The target is an ArsR family bacterial regulatory protein from Mesorhizobium metallidurans.

Target sequence: MAETLSIDDYAKIFAALSEPMRLRMIQMIDDTDEMACTKLVETLGLAKATISYHVKILSQANLIRVRKQGRNYFYKARRDVLDNALKGVRQNLQKQRVAKNPPTGEVRAA

Starting nanobody, numbered sequentially along the chain: QVQLVESGGGLVQPGRSLRLSCAASGYTGRILLMAWYRQAPGKQRELVASILDDGRANYADSVKGRFTISRDNGKNTVYLQMNSLKPEDTAVYYCNVNATNYWGQGTQVTVSS

In silico complex, binder last:
């Protein structure tokens, strides 16, 4: 949704994406209409508890939606949450930059 | 549109080898996981092997030690070296990317005397 995220919301989202396996998982989930937990376990060759741990972190950051059907779990990516977070952080940096950084010469990135 | 083109199948005698390949094209995201599945007549499609972009591979118990999965990230191509083939390996083999529902036509492997 277009609601403004809190600093804590941003921190939770970026912490969730700071782990390489979670980056892989969110893309794989996003590449399908809906991803079954059993499919992730099968294809990644990780223990079910390991998958559940990563899914919990993604879900708590609102980066995926979890649907339970009986004993089965299914995941759908929330692209809107990620897009909104990226836009929001970038916009805040632009506002600060315009207010504080006058035009100067070239600056090398490290 | 994603296209998956499997090749390398054939008819071989038990104990022989085959090497399958699959090229993926039209995929706009990063291909993180490439996998081989197989489906024999009257059976469910099953995972044979998978390989992550960092080279970590996973194998079904029934093929471990006999099959080797590999990939060429520059060509978005996955390979399956199948050694010591058995009649129970007879199936249509399909490749897959990122555990999606995109599937090619597959390549037939028949192991028979």
């Amino acid at each position: 949704m277009a609601e403004t995220l809190s600093i804590d919301d941003y921190a939770k989202i970026f912490a969730a994406l700071s782990e390489p396996m979670r980056l892989r998982m969110i893309q794989m989930i996003d590449d399908t209409d809906e991803m079954a937990c059993t499919k992730l376990v099968e294809t990644l060759g990780l223990a079910k508890a390991t998958i559940s741990y990563h899914v919990k972190i993604l879900s708590q950051a609102n980066l995926i939606r979890v649907r339970k059907q009986g004993r089965n779990y299914f995941y759908k990516a929330r692209r809107d949450v990620l897009d909104n977070a990226l836009k929001g952080v970038r916009q805040n940096l632009q506002k600060q930059r315009v207010a504080k950084n006058p035009p100067t010469g070239e600056v090398r990135a490290a | 549109q994603v296209q998956l083109v499997e090749s390398g199948g054939g008819l071989v005698q038990p104990g022989r080898s085959l090497r399958l390949s699959c090229a993926a094209s039209g995929y706009t995201g990063r291909i993180l996981l490439m996998a081989w599945y197989r489906q024999a007549p009257g059976k469910q499609r099953e995972l044979v092997a998978s390989i992550l972009d960092d080279g970590r591979a996973n194998y079904a118990d029934s093929v471990k030690g006999r099959f080797t999965i590999s990939r060429d990230n520059g060509k978005n191509t996955v390979y399956l070296q199948m050694n010591s083939l058995k009649p129970e390996d007879t199936a249509v083999y399909y490749c897959n990317v990122n555990a999606t529902n995109y599937w090619g036509q597959g390549t037939q492997v028949t192991v028979s005397s």

All structures and binding effects described here are inferred by computation, not observed.

Introduced into the starting design, the first template, N58D produces a large predicted loss in binding. N58, in CDR2, hydrogen-bonds to the backbone of target E42 and rests against G45, whereas the variant has no reliable docked structure. Aspartate cannot donate a side-chain hydrogen bond and brings negative charge toward E42, and either could explain the loss.

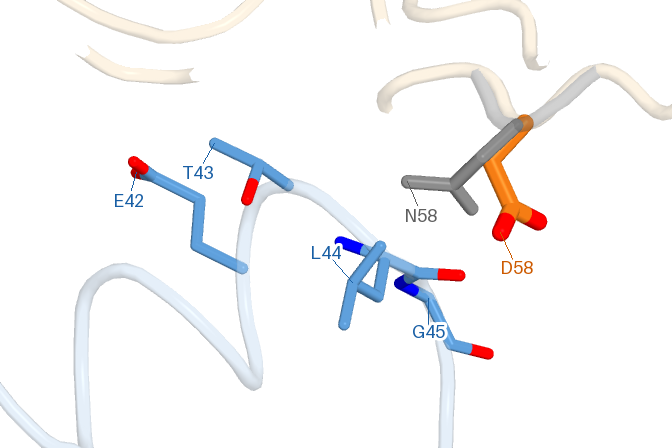
N58D, overlaid on the template's pose near target E42 to G45, with the old side chain gray, the new one orange and target residues blue. Throughout, dashed lines are the polar contacts of just the one model drawn; the text counts only contacts that most of the models share.

S50D + N98Q is expected to weaken binding greatly. In the template, S50 of CDR2 hydrogen-bonds to the backbone of target T43, while N98 of CDR3 lies against target M28 and D31 and hydrogen-bonds to the latter. The variant cannot be placed with confidence, and the effects of the added charge and the longer amide cannot be separated.

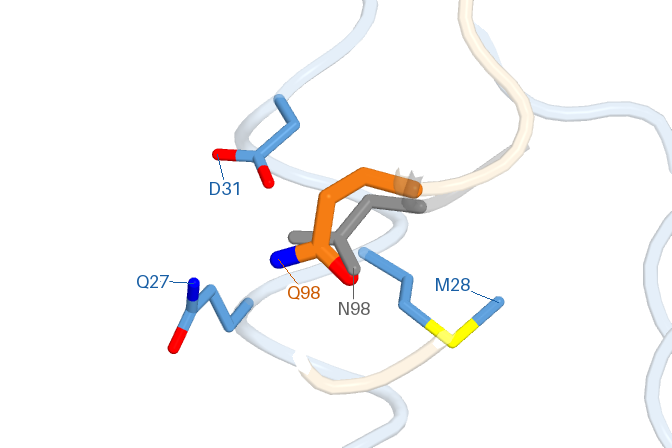
N98Q, overlaid on the template's pose beside target Q27, M28 and D31.

Engineered into the template, L32W sharply loosens predicted binding. The CDR1 leucine sits against target R24 and Q27, and with tryptophan no dependable complex emerges. The broad double ring may be too large for this helical surface.

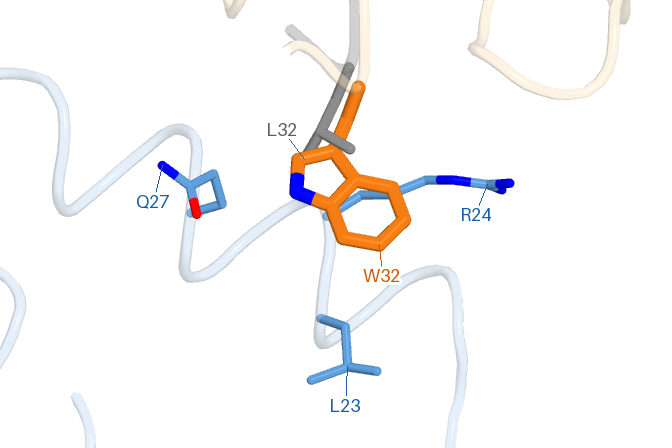
L32W beside target L23, R24 and Q27.

Variant D54E + T100L is predicted to be strongly affinity-lowering. D54, in CDR2, forms a salt bridge with target R24, and T100, in CDR3, contacts target D31 and T32. The variant's binding mode is uncertain. Glutamate may overreach the arginine, or leucine may suit its polar neighbors poorly.

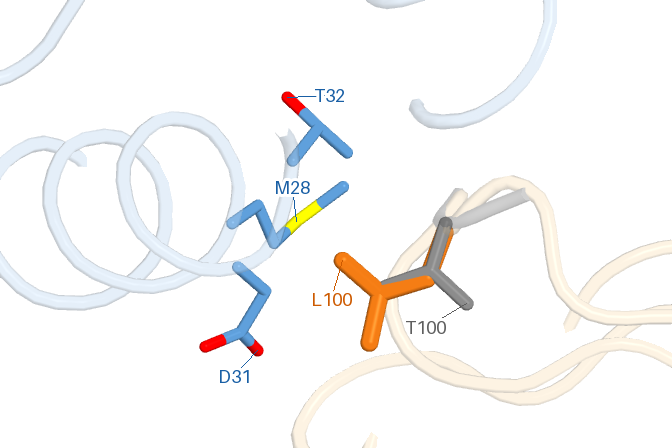
T100L, overlaid on the template's pose near target M28, D31 and T32.

Introducing T100N into the binder raises its predicted affinity. Where threonine lay against target D31 and T32, asparagine only grazes D31 and K39, but the adjacent binder residue N101 gains a hydrogen bond to target T32. The benefit may therefore come from a small adjustment of the loop. This variant becomes the template.

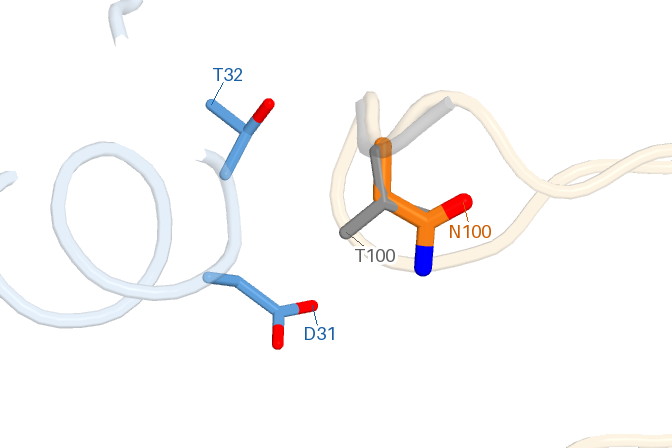
T100N beside target D31 and T32.

Added to the new template, D54E + R56E produces a large loss in computed binding. Binder D54 pairs with target R24, while R56, also in CDR2, puts a like charge near that arginine. Reversing this charge looks favorable on paper, yet no credible pose results. D54E now appears in two weakened variants, though never alone.

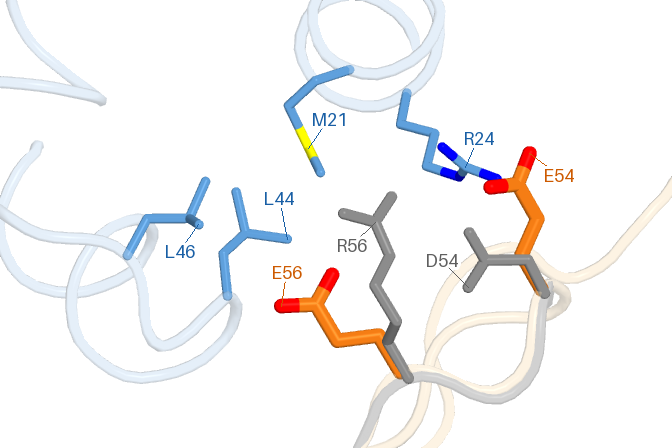
D54E + R56E, overlaid on the template's pose near target M21, R24, L44 and L46.

R30S + N100S is expected to weaken binding severely. R30 of CDR1 only brushes target Q27, and binder N100 has similarly light contact with target D31 and K39. Such slight contacts do not explain why the variant lacks a well-defined complex.

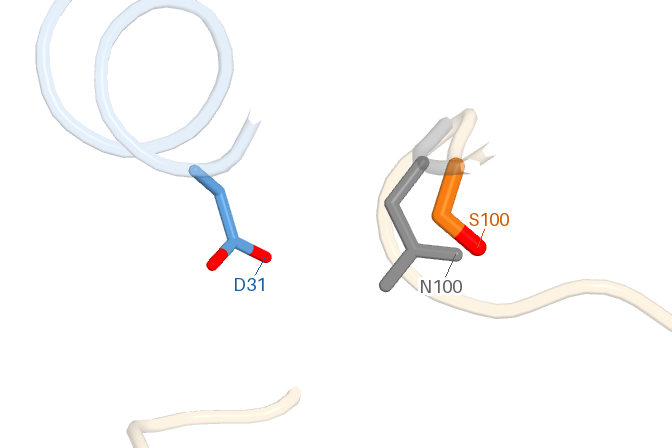
N100S beside target D31.

The R30Y + N98S pair greatly loosens modelled binding, and its placement on the target is unresolved. Binder R30 has little contact with target Q27 to lose, but N98 both touches and hydrogen-bonds to target D31. Serine may be too short to do the same, although the tyrosine could also be responsible.

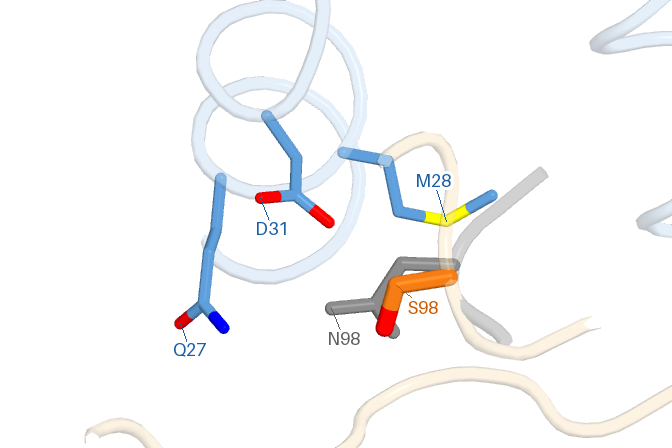
N98S, overlaid on the template's pose beside target Q27, M28 and D31.

Variant D54V + N58L is computed to be strongly affinity-lowering. Valine gives up the salt bridge and scarcely reaches target R24. Leucine still rests on target G45 but cannot hydrogen-bond to the E42 backbone. Binder R56 loses its closeness to R24 and bonds to the backbone of target L44, and N100 gains a backbone hydrogen bond to target K39. These gains apparently do not repay the two lost polar links.

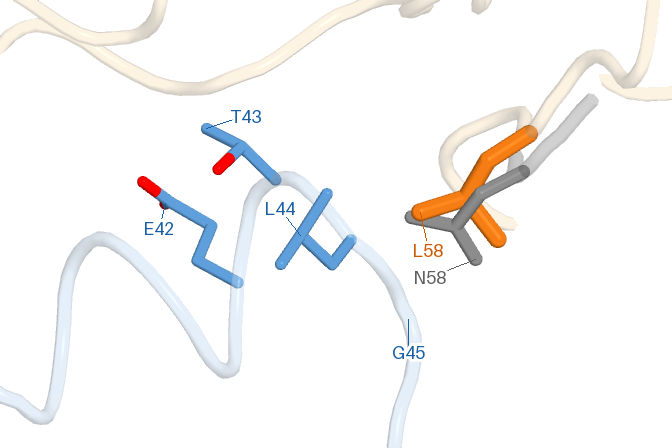
N58L beside target E42, T43, L44 and G45.

Introducing G29R + L32K lowers predicted affinity substantially. G29, in CDR1, has no consistent target contact, while binder L32 lies against target R24 and Q27. No trustworthy pose is found for the variant. Lysine would bring positive charge next to R24, a plausible source of repulsion.

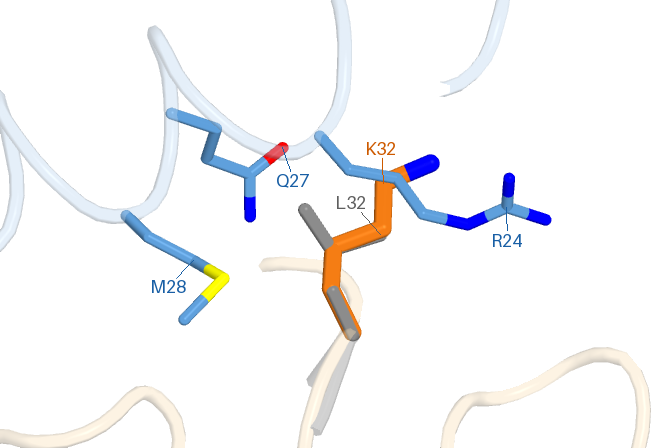
L32K, overlaid on the template's pose near target R24, Q27 and M28.

In the same template, G29R + L32Y produces a predicted gain in binding. Where glycine offered nothing, R29 forms salt bridges with target D30 and D31, despite approaching target R79. Y32 keeps leucine's contacts with target R24 and Q27, reaches M28 and adds a hydrogen bond to Q27. Binder A99 and N100 gain backbone hydrogen bonds to target K39, while binder Y27 loses its packing against D31.

Since the previous trial also carries G29R, tyrosine is evidently preferred to lysine at position 32. How the gain over the template divides between the substitutions is unknown, and both are carried forward.

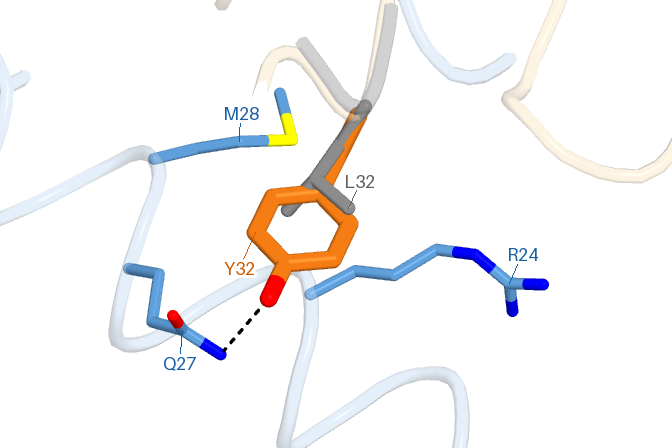
L32Y beside target R24, Q27 and M28.

N98M is expected to improve binding. Asparagine contacts target M28 and D31 and hydrogen-bonds to D31. Methionine forfeits that bond but spreads across Q27, M28 and D31, while binder Y32 loses contact with M28. A flexible, nonpolar chain probably covers this patch well enough to outweigh the missing bond. The substitution joins the template.

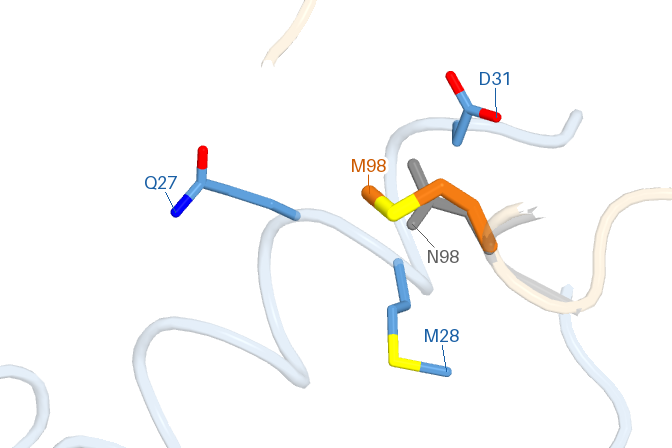
N98M beside target Q27, M28 and D31.

Engineered into this template, Y32R markedly loosens predicted binding. Tyrosine lies against target R24 and Q27 and hydrogen-bonds to Q27, whereas the arginine variant has no dependable docking. As with lysine, a positive charge beside R24 is a likely cause.

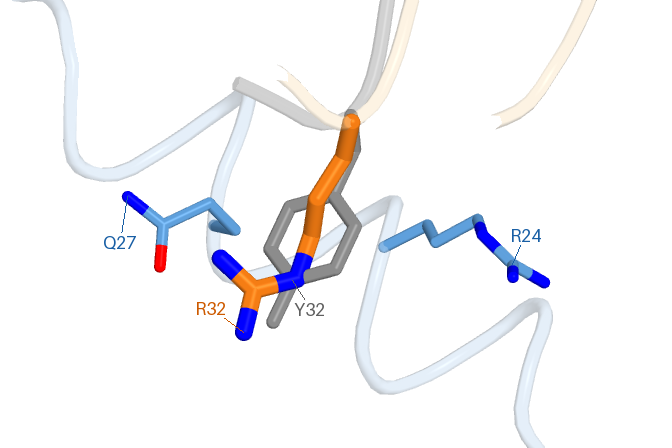
Y32R beside target R24 and Q27.

Variant S50G is predicted to be strongly affinity-lowering. Serine hydrogen-bonds to the backbone of target T43, and glycine makes no lasting contact. The large effect of so small a deletion suggests that this hydroxyl is an important anchor, although glycine may also make the binder more flexible.

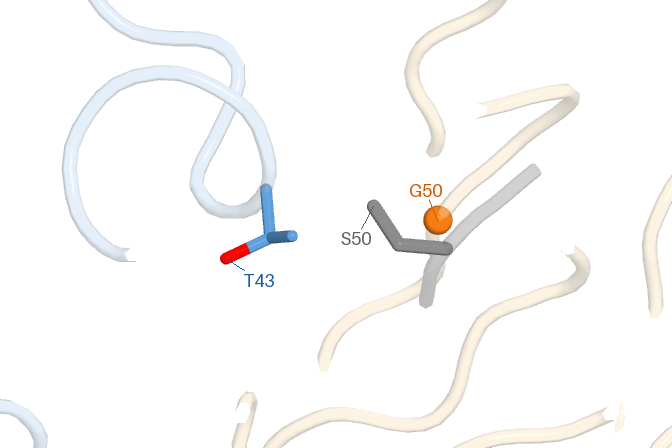
S50G beside target T43.

Introducing R29W lowers computed affinity considerably. The arginine forms salt bridges with target D30 and D31 and hydrogen-bonds to the Q27 backbone. Tryptophan removes any repulsion from target R79, but leaves the complex poorly defined. Loss of charge pairing probably contributes, and since earlier templates dock with glycine here, the ring's bulk may matter too.

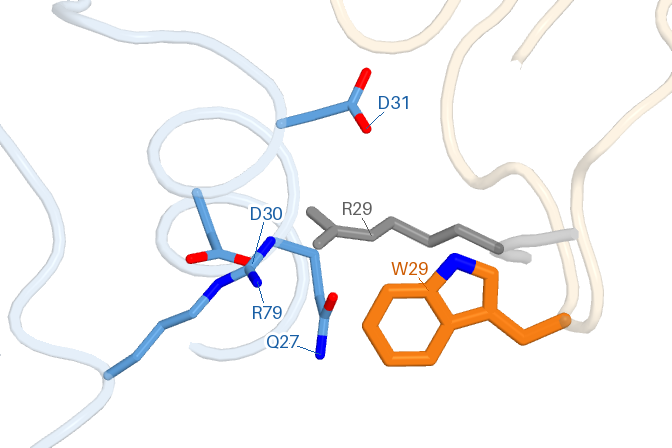
R29W among target Q27, D30, D31 and R79.

Placed in the template, L33W + A99N produces a large predicted loss in binding. W33, in CDR1, keeps leucine's contacts with target M28 and T43 and adds a hydrogen bond to the T43 backbone. N99, in CDR3, hydrogen-bonds to target K39 and T43 but gives up alanine's contact with M35.

Around target Q27, hydrogen bonds from binder Y27 and R30 replace those from R29 and Y32, and R29 shifts its packing from target D30 to Q27. The larger side chains may disturb the existing fit, though neither can be blamed individually.

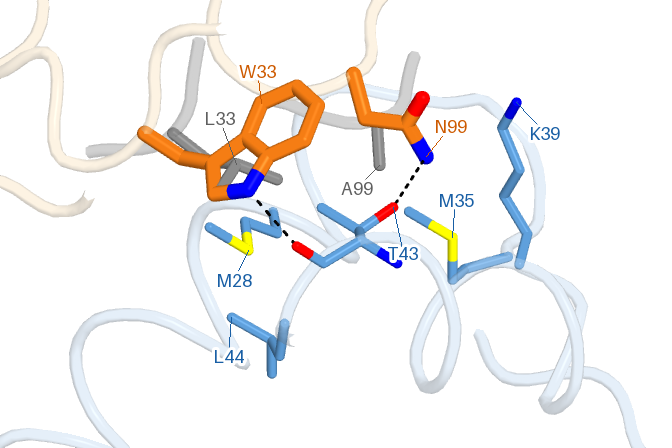
L33W + A99N among target M28, M35, K39, T43 and L44.

L33Y is expected to weaken binding greatly. Tyrosine touches target M28 and T43 just as leucine does, so the differences lie elsewhere. Binder L52 gains contact with target R24, but framework Y37 loses its hydrogen bond to target E42, and binder R29 and N58 lose packing against target D30 and G45, respectively. As may happen with tryptophan, an aromatic ring here seems to shift the surrounding interface.

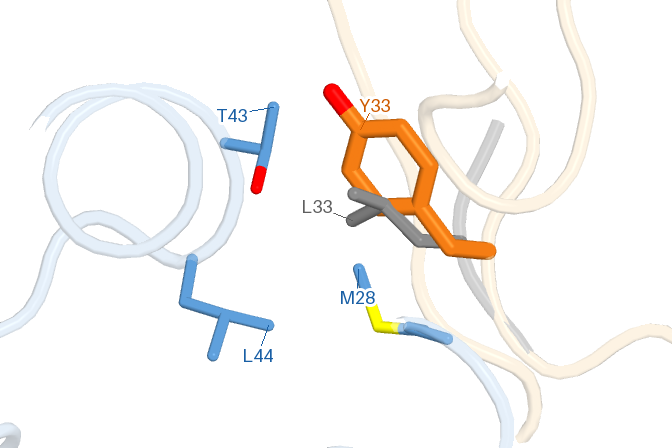
L33Y beside target M28, T43 and L44.

The S50F substitution sharply loosens modelled binding. Phenylalanine cannot reproduce serine's hydrogen bond to the target T43 backbone, and no convincing pose remains. Together with the glycine and aspartate variants, this suggests a need for a small, neutral hydrogen-bonding group.

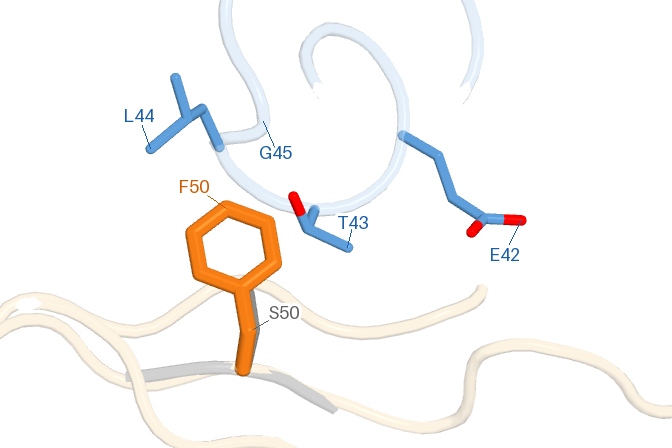
S50F, overlaid on the template's pose near target E42, T43, L44 and G45.

The best design carries G29R + L32Y + N98M + T100N. It has a confidently modelled interface and is predicted to bind far better than the starting nanobody.

Final sequence: QVQLVESGGGLVQPGRSLRLSCAASGYTRRIYLMAWYRQAPGKQRELVASILDDGRANYADSVKGRFTISRDNGKNTVYLQMNSLKPEDTAVYYCNVMANNYWGQGTQVTVSS

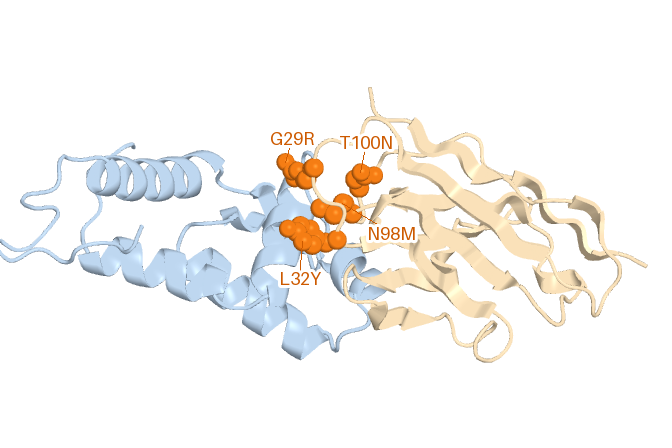
The whole final complex, with the target pale blue, the binder pale orange and side chains that differ from the start as orange spheres.

The predictions favor a binder that complements the target's charges: arginine at position 29 facing target D30 and D31, and aspartates at 53 and 54 facing target R24. Between these sites, they favor tyrosine at 32, which packs and hydrogen-bonds at target Q27, and the nonpolar L33 and M98 against target M28.

Along the target's K39 to G45 stretch, the preferred design keeps the small, neutral S50 and N58 bonded to the backbone, with framework Y37 and L47 meeting target E42. In CDR3, it keeps a compact A99 against target M35, K39 and T43, followed by asparagines at 100 and 101 that hydrogen-bond to target D31 and T32.

The predictions disfavor positive charge at binder position 32, tryptophan at 29 or 32, aromatic rings at 33, and replacements at 50 or 58 that give up their hydrogen bonds to the target backbone.